Interviewer: A tyrosine near the start of a helix marks this site on archaeal translation initiation factor 2 subunit beta.

The target sequence is: MQHSPKYDYQKLLTRALDALPKDIVVKDRFQMPKGIIFYEGNTTILKNIAEIADIVNRDVEHLFKYLLKELGTAGEIDGERAVFQGKIPENRVQERIERYVNRFVLCRECGRPDTKLIKKNRTLMLKCEACGAIHPVTGKIRKG

The starting minibinder, 64 residues long, is: NSELREMRRALILLKRILKRLIRIYKRERSPKIKAAIIIIIEIYFEMKRQFEELKREERARRSQ

Modelled complex:
């Protein structure tokens, strides 16, 4: 038995979670954000693009530009929502959101979303703050 | 070291909670949210202090 002081981070974490207002739900595991889709004539409205960007801790413009490219359409950001030309099926928009998260947010080594994008020598890199892994975003999609 | 890894996970979770609470507070300005932020900030820095100390102990253990 060692006589070293104990580090009791588990009790600290419990105290922090207990301090949360009861109407605030904190999930330990990442859940894929769901897009809220709405139609106006021949346009598709993603009502909550700003919320999605906040959940994954990314710039809304980066997410938006990716969606424009992947959906093959034009559009604009209008406040908290994105407007896309054309009637785009809800499941297609959702699939592209999930592709964005898998490609630009989730760490390929540990699967956690606690990552940030950095540029290194003109190459976009994904740096994981949870496990420390760094790998390029460009090129391909590999199953790890 | 699994203890360091678990502490790192806890710190990351607390930081995410703080970011969310701050965003809510900017929108709603609820006294309950502000009180939670203050408490969690204090706990976060105490846990970070313990984490950094454990890191130093681990580094010293690897050095001869």
């Amino acid at each position: 038995m060692q006589h070293s002081p104990k580090y009791d981070y588990q009790k600290l974490l419990t105290r922090a979670l207990d301090a949360l207002p009861k109407d605030i739900v904190v999930k330990d595991r990442f859940q894929m954000p769901k897009g809220i889709i709405f139609y106006e004539g021949n346009t598709t409205i993603l009502k909550n693009i700003a919320e999605i960007a906040d959940i994954v801790n990314r710039d809304v413009e980066h997410l938006f530009k990716y969606l424009l490219k992947e959906l093959g359409t034009a559009g604009e950001i209008d406040g908290e929502r994105a407007v896309f030309q054309g009637k785009i099926p809800e499941n297609r928009v959702q699939e592209r959101i999930e592709r964005y998260v898998n490609r630009f947010v989730l760490c390929r080594e540990c699967g956690r979303p606690d990552t940030k994008l950095i540029k290194k020598n003109r190459t976009l890199m994904l740096k994981c703050e949870a496990c420390g892994a760094i790998h390029p975003v460009t090129g391909k999609i590999r199953k790890g | 070291n699994s203890e360091l890894r678990e502490m790192r996970r806890a710190l990351i979770l607390l930081k995410r909670i703080l970011k969310r609470l701050i965003r809510i507070y900017k929108r709603e300005r609820s006294p309950k949210i502000k009180a939670a932020i203050i408490i969690i900030i204090e706990i976060y820095f105490e846990m970070k202090r313990q984490f950094e100390e454990l890191k130093r102990e681990e580094r010293a253990r690897r050095s001869q």

How do they meet?

Designer: That tyrosine, target Tyr9, begins a hydrophobic stripe running through Leu12, Leu13, Ala16 and Leu20. Both binder helices lie against it, and the first also reaches target loops around Val25, Asp114 and Ala130. All structures and outcomes here are computed, not measured, and real binding may differ. Each step changes the parent, the best binder so far.

Interviewer: What happens with tyrosine in place of Ile12, glutamate in place of Ala36, glutamine in place of Glu53 and proline in place of Glu57?

Designer: Predicted affinity decreases sharply. No reliable binding arrangement emerges. Tyrosine may crowd target Asp114 and Ala130, where isoleucine sat, and proline may disrupt the second helix.

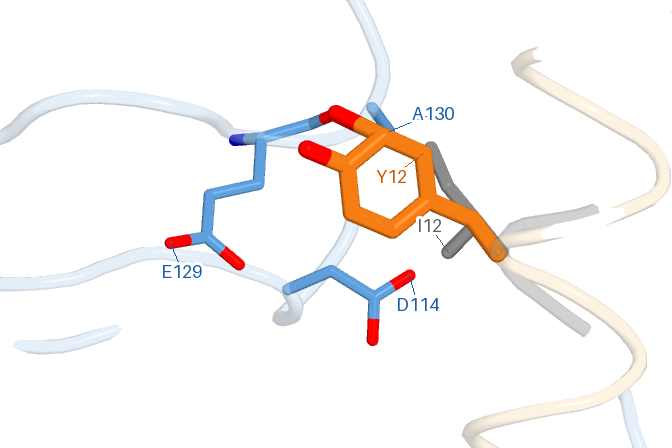
Tyrosine (orange) in place of Ile12 (gray), with target Asp114, Glu129 and Ala130 (blue). Only one of the repeated predictions is pictured each time, with dashes for its possible hydrogen bonds; the description keeps to bonds found in a majority of the models.

Interviewer: And glutamate in place of Ile12, with asparagine in place of Ile40?

Designer: The calculation strongly disfavors them and again cannot place the binder confidently. Glutamate might repel target Asp114, while asparagine offers target Ala16 and Leu20 less hydrophobic surface.

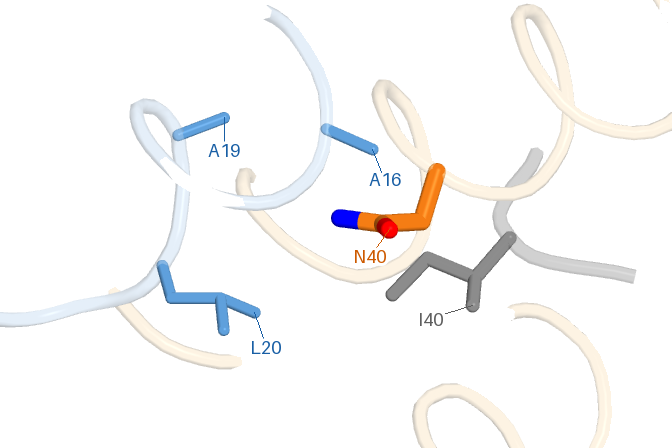
Asparagine in place of Ile40, with target Ala16, Ala19 and Leu20.

Interviewer: What about aspartate in place of Glu6, alanine in place of Ile12, arginine in place of Lys19 and glutamine in place of Arg20?

Designer: This design is predicted to bind much more tightly and becomes the parent. Along the first helix, Asp6 adds a hydrogen bond to target Tyr9, and Arg19 settles against target Asn57. Gln20 preserves the bond to the target's Val25 backbone. Ala12 still touches target Asp114 and Ala130, and its smallness may let the helix approach, since binder Arg8 and Arg16 also gain contacts. No change earns the credit alone.

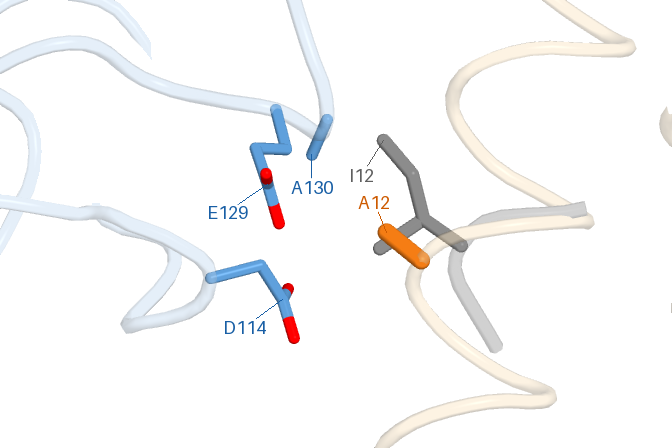
Alanine in place of Ile12, with target Asp114, Glu129 and Ala130.

Interviewer: Valine in place of Ile17 and alanine in place of Arg19?

Designer: The pair is predicted to be strongly deleterious. Val17 keeps target Val26 and adds Leu20, but Ala19 hardly reaches target Asn57. Binder Asp6 and Gln20 lose their hydrogen bonds, suggesting that the first helix shifts.

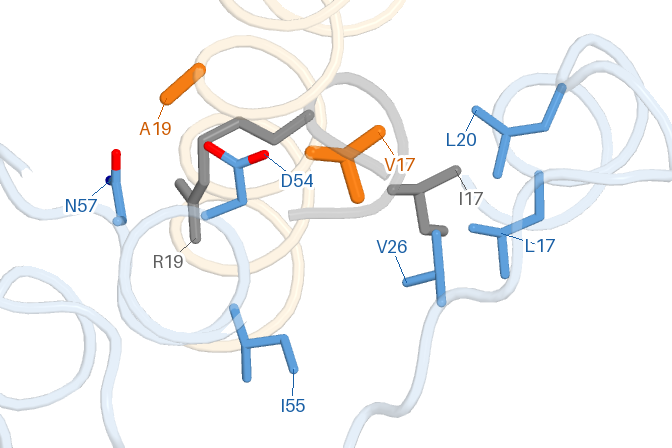
Valine in place of Ile17 and alanine in place of Arg19, with target Leu20, Val26 and Asn57.

Interviewer: How about lysine in place of Ala10, lysine in place of Gln20, isoleucine in place of Met47 and histidine in place of Leu54?

Designer: Predicted affinity falls steeply. Lys10 gains target Leu13 and Lys20 keeps the backbone bond, but on the second helix, Ile47 loses target Tyr9 and Leu13, and His54 leaves target Tyr7. Thinner hydrophobic coverage in this combination may be responsible.

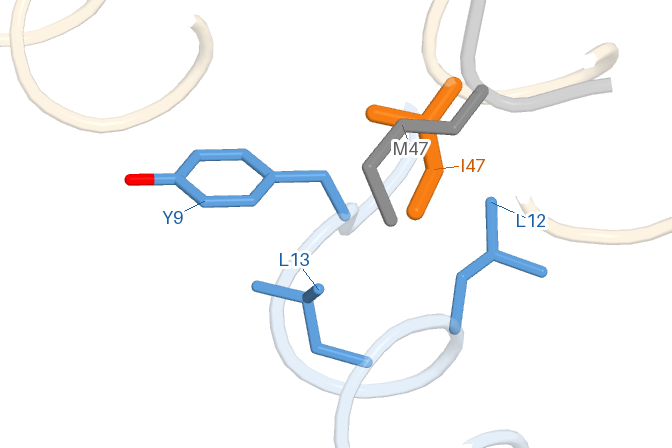
Isoleucine in place of Met47, with target Tyr9, Leu12 and Leu13.

Interviewer: Aspartate in place of Glu3 and glycine in place of Arg19?

Designer: That binder is predicted to bind more weakly. Asp3 gains a hydrogen bond to target Tyr9, but Gly19 abandons target Asn57, and binder Gln20 loses its backbone bond. Glycine may also loosen the helix.

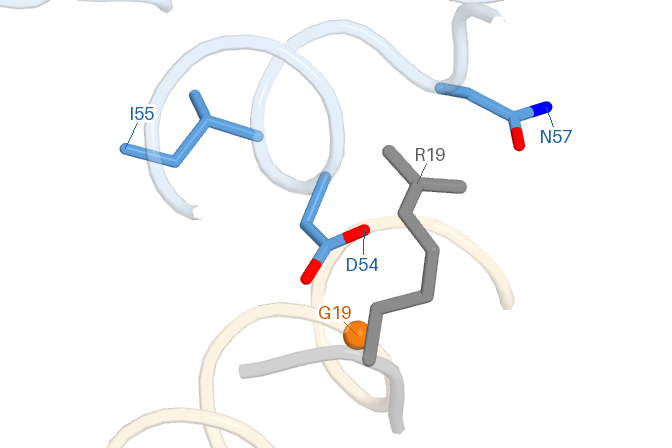
Glycine in place of Arg19, with target Asp54, Ile55 and Asn57.

Interviewer: What follows from serine in place of Arg16 and leucine in place of Ile40?

Designer: The step is disfavored by the calculation. Arg16, midway along the first helix, forms salt bridges with target Asp28 and Asp114 and hydrogen bonds to the target backbone at Lys27 and Asp28. Serine is too short for these. Leu40 retains target Ala16 and Leu20, so serine is the likelier cause.

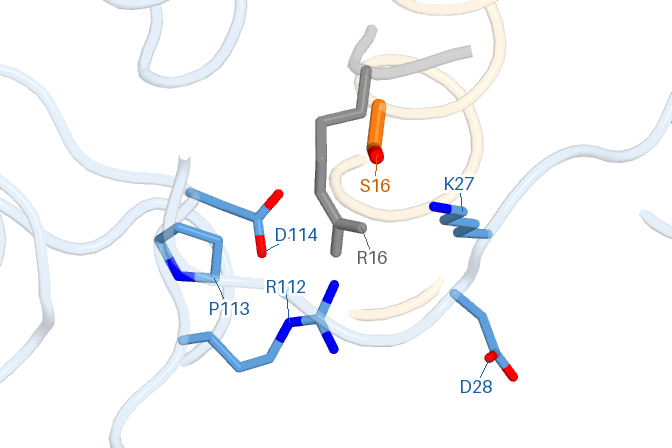
Serine in place of Arg16, with target Lys27, Asp28 and Asp114.

Interviewer: Aspartate in place of Arg9 and methionine in place of Arg19?

Designer: Predicted affinity decreases greatly. The local contacts don't explain it: Asp9 turns a like-charge encounter with target Arg112 into a salt bridge, and Met19 still touches target Asn57. Losses elsewhere may matter, including binder Arg23's salt bridge with target Asp54.

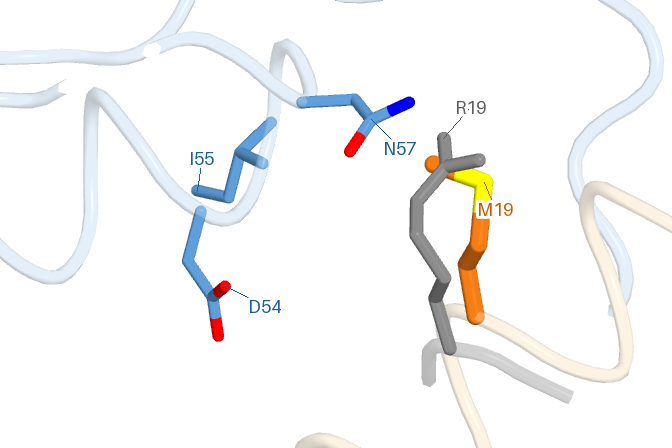
Methionine in place of Arg19, with target Asp54, Ile55 and Asn57.

Interviewer: And asparagine in place of Ile40, with valine in place of Ile43?

Designer: This is predicted to be neutral, so the parent stays. Asn40 keeps target Ala16 but releases Leu20, which binder Ile17 picks up. Val43 preserves contact with target Leu12, Arg15 and Ala16. This tolerance points toward glutamate as the problem in the earlier pair containing Asn40.

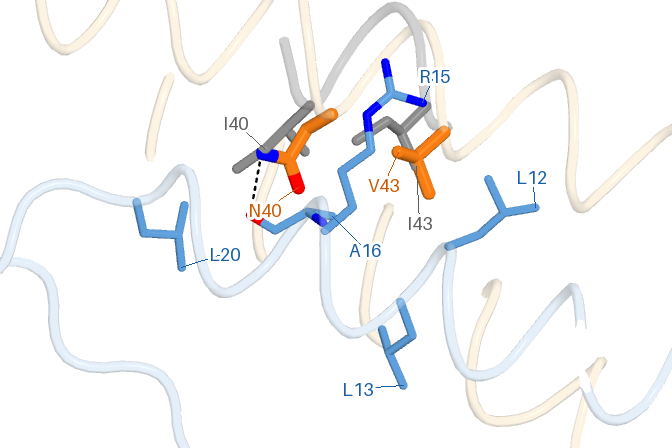
Valine in place of Ile43 and asparagine in place of Ile40, with target Leu12, Arg15, Ala16 and Leu20.

Interviewer: What about serine in place of Arg8, lysine in place of Ile43, aspartate in place of Glu46 and tryptophan in place of Glu53?

Designer: Together they are predicted to be highly deleterious. Ser8 largely withdraws from the target loop spanning Glu129 to Cys131, and Lys43 brings positive charge beside target Arg15. Either could hurt. Asp46 keeps target Leu12, while Trp53 trades target Tyr7 for Pro5.

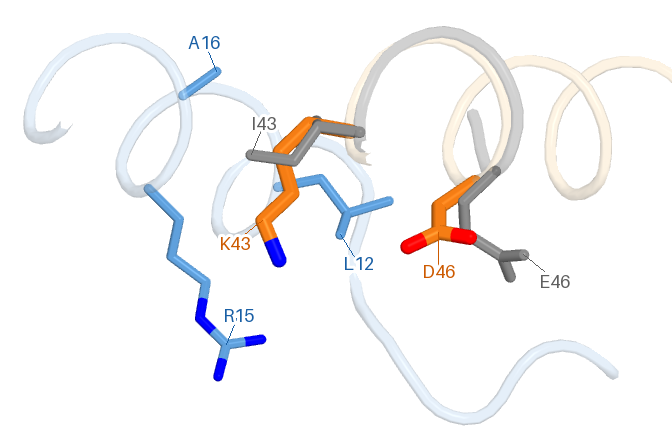
Lysine in place of Ile43 and aspartate in place of Glu46, with target Leu12, Arg15 and Ala16.

Interviewer: Isoleucine in place of both Arg16 and Met47?

Designer: The result is predicted to bind far more weakly. Ile16 touches target Asp114 but cannot supply arginine's salt bridges or hydrogen bonds, probably a poor exchange beside acidic loops. Ile47 holds target Tyr9 and Leu12 but loses Leu13.

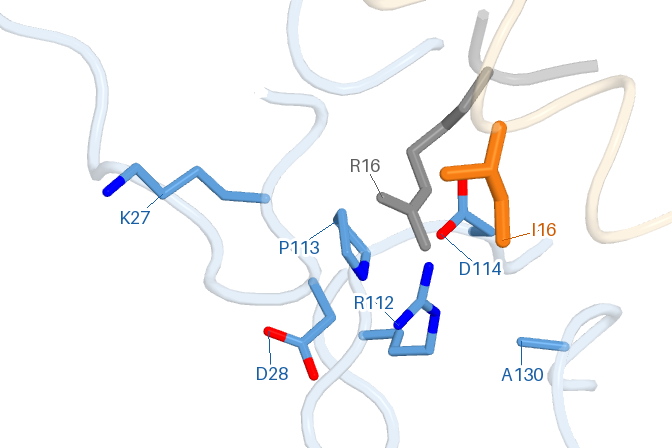
Isoleucine in place of Arg16, with target Lys27, Asp28 and Asp114.

Interviewer: Isoleucine in place of Arg8 and glycine in place of Lys32?

Designer: These are heavily disfavored by the calculation. Ile8 retains target Ala130 but misses Glu129 and Cys131, perhaps for lack of reach. Position 32 only grazes target Pro21 either way, though glycine could destabilize the second helix.

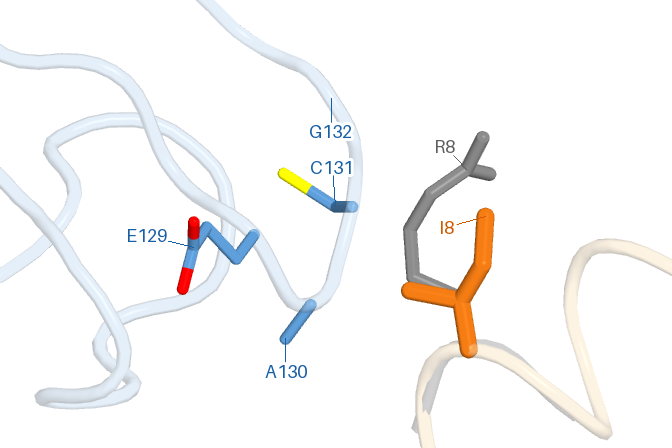
Isoleucine in place of Arg8, with target Glu129, Ala130 and Cys131.

Interviewer: How about methionine in place of Glu3 and asparagine in place of Ala10?

Designer: Predicted affinity increases, and this becomes the parent. Both positions, early in the first helix, previously only brushed the target. Now Met3 rests on target Tyr9 and Asn10 on target Leu13, plausibly covering the stripe more fully. Binder Gln50 also gains a hydrogen bond to the target's Tyr9 backbone.

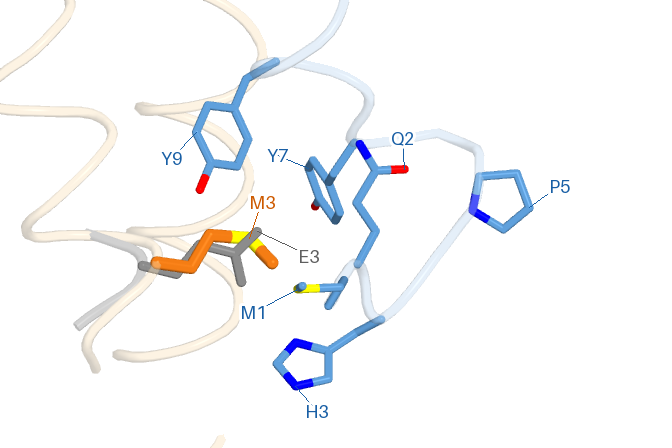
Methionine in place of Glu3, with target Pro5, Tyr7 and Tyr9.

Interviewer: Phenylalanine in place of Arg8 and tyrosine in place of Met47?

Designer: The step is predicted to be deleterious. Phe8 keeps target Glu129 and Ala130 but loses Cys131, and Tyr47 exchanges target Leu13 for Tyr9. Rigid rings may fit less readily than the flexible chains they replace.

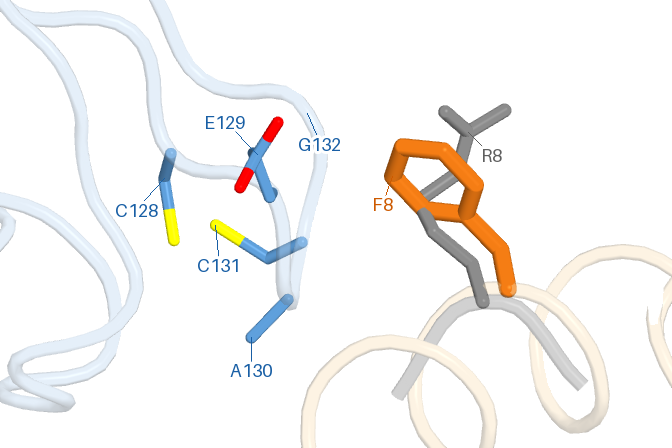
Phenylalanine in place of Arg8, with target Glu129, Ala130 and Cys131.

Interviewer: What of serine in place of Leu13, proline in place of Arg16, lysine in place of Arg19 and phenylalanine in place of Leu21?

Designer: Predicted affinity drops sharply, leaving no trustworthy model of the complex. Proline removes Arg16's polar network and probably distorts the first helix, though the other changes may contribute.

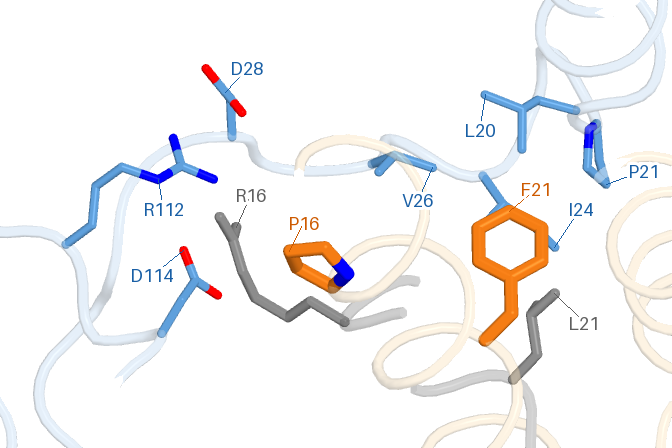
Proline in place of Arg16 and phenylalanine in place of Leu21, with target Leu20, Ile24, Asp28 and Asp114.

Interviewer: Serine in place of the binder's Ile24, and isoleucine in place of Met47?

Designer: The pair is predicted to be beneficial and is carried forward. Ser24, like its predecessor, scarcely meets the target. Ile47 touches target Tyr9, Leu12 and Leu13, whereas this parent's methionine reached only the leucines. Binder Asp6 and Asn10 also gain hydrogen bonds to target Tyr9. Ile47 appeared in disfavored combinations earlier, so its value may depend on its neighbors.

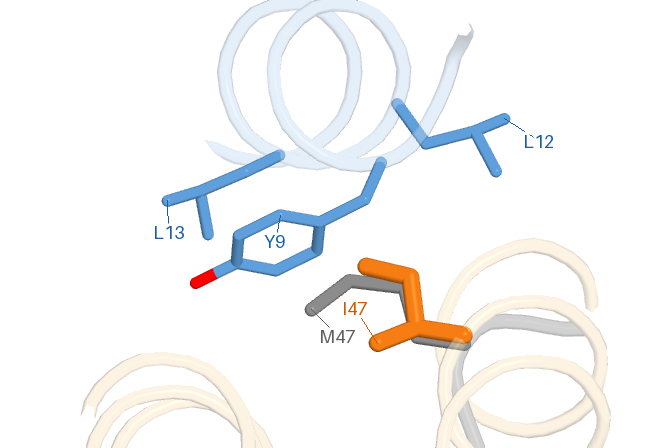
Isoleucine in place of Met47, with target Tyr9, Leu12 and Leu13.

Interviewer: And glutamate in place of Asp6, isoleucine in place of both Ala12 and Gln20, and valine in place of Ile43?

Designer: This design is predicted to bind much more weakly. Glu6 loses the hydrogen bonds to target Tyr9, and Ile20 cannot bond to the target's Val25 backbone. Ile12 may push the neighboring loop away, since binder Arg8 loses target Ala130 and Cys131. Val43, tolerated earlier, here loses target Arg15.

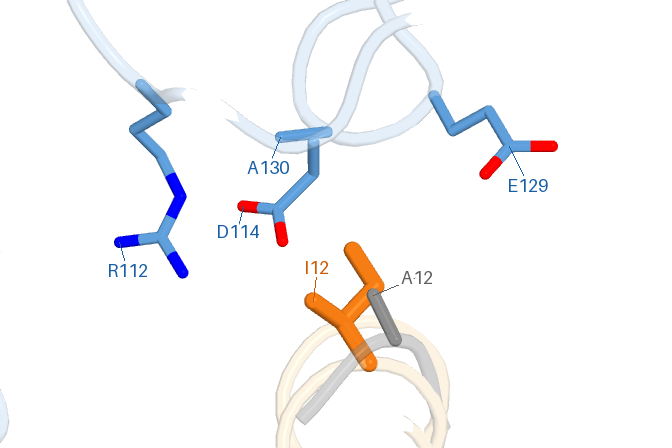
Isoleucine in place of Ala12, with target Asp114, Glu129 and Ala130.

Interviewer: Tyrosine in place of Lys15 and isoleucine in place of Gln50?

Designer: Predicted affinity is essentially unchanged, and the parent stays. The first helix loses Lys15's salt bridge to target Glu129, and the second loses Gln50's hydrogen bond to target Asp8. A new salt bridge between binder Glu42 and target Arg15 may compensate.

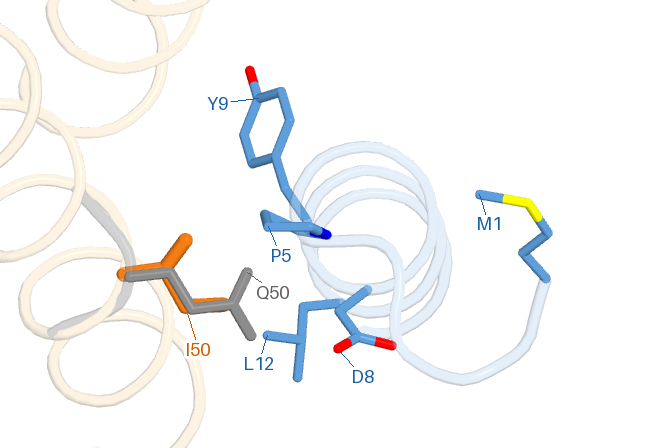
Isoleucine in place of Gln50, with target Pro5, Asp8, Tyr9 and Leu12.

Interviewer: Which design comes out best overall?

Designer: The one carrying Met3, Asp6, Asn10, Ala12, Arg19, Gln20, Ser24 and Ile47. It has a confidently modelled interface and is predicted to bind far more tightly than the start.

Its sequence is: NSMLRDMRRNLALLKRILRQLIRSYKRERSPKIKAAIIIIIEIYFEIKRQFEELKREERARRSQ

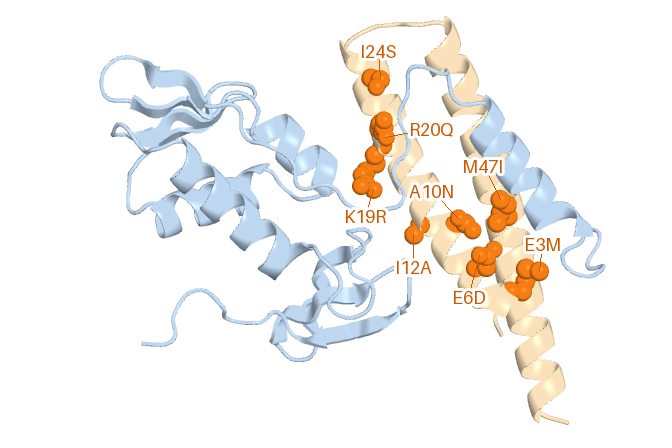
The final complex, with the target pale blue, the binder pale orange and side chains that differ from the start as orange spheres.

Interviewer: So what does this target want from a binder?

Designer: The changes came in groups, so individual preferences are inferences. The predictions favor surrounding target Tyr9 with hydrophobic side chains at binder positions 3, 7 and 47 and short hydrogen-bonding ones at 6 and 10. Aliphatic residues at binder positions 14, 17, 21, 40 and 43 cover the remaining stripe, with some latitude at 40 and 43.

Facing the target loops, they favor a small residue at binder position 12, Arg16 for target Asp114 and the nearby backbone, long arginines at 8 and 19, and a hydrogen-bonding side chain such as glutamine at 20. They disfavor combinations that put bulk or negative charge at 12, remove those arginines, set positive charge beside target Arg15, or introduce proline or glycine into the helices.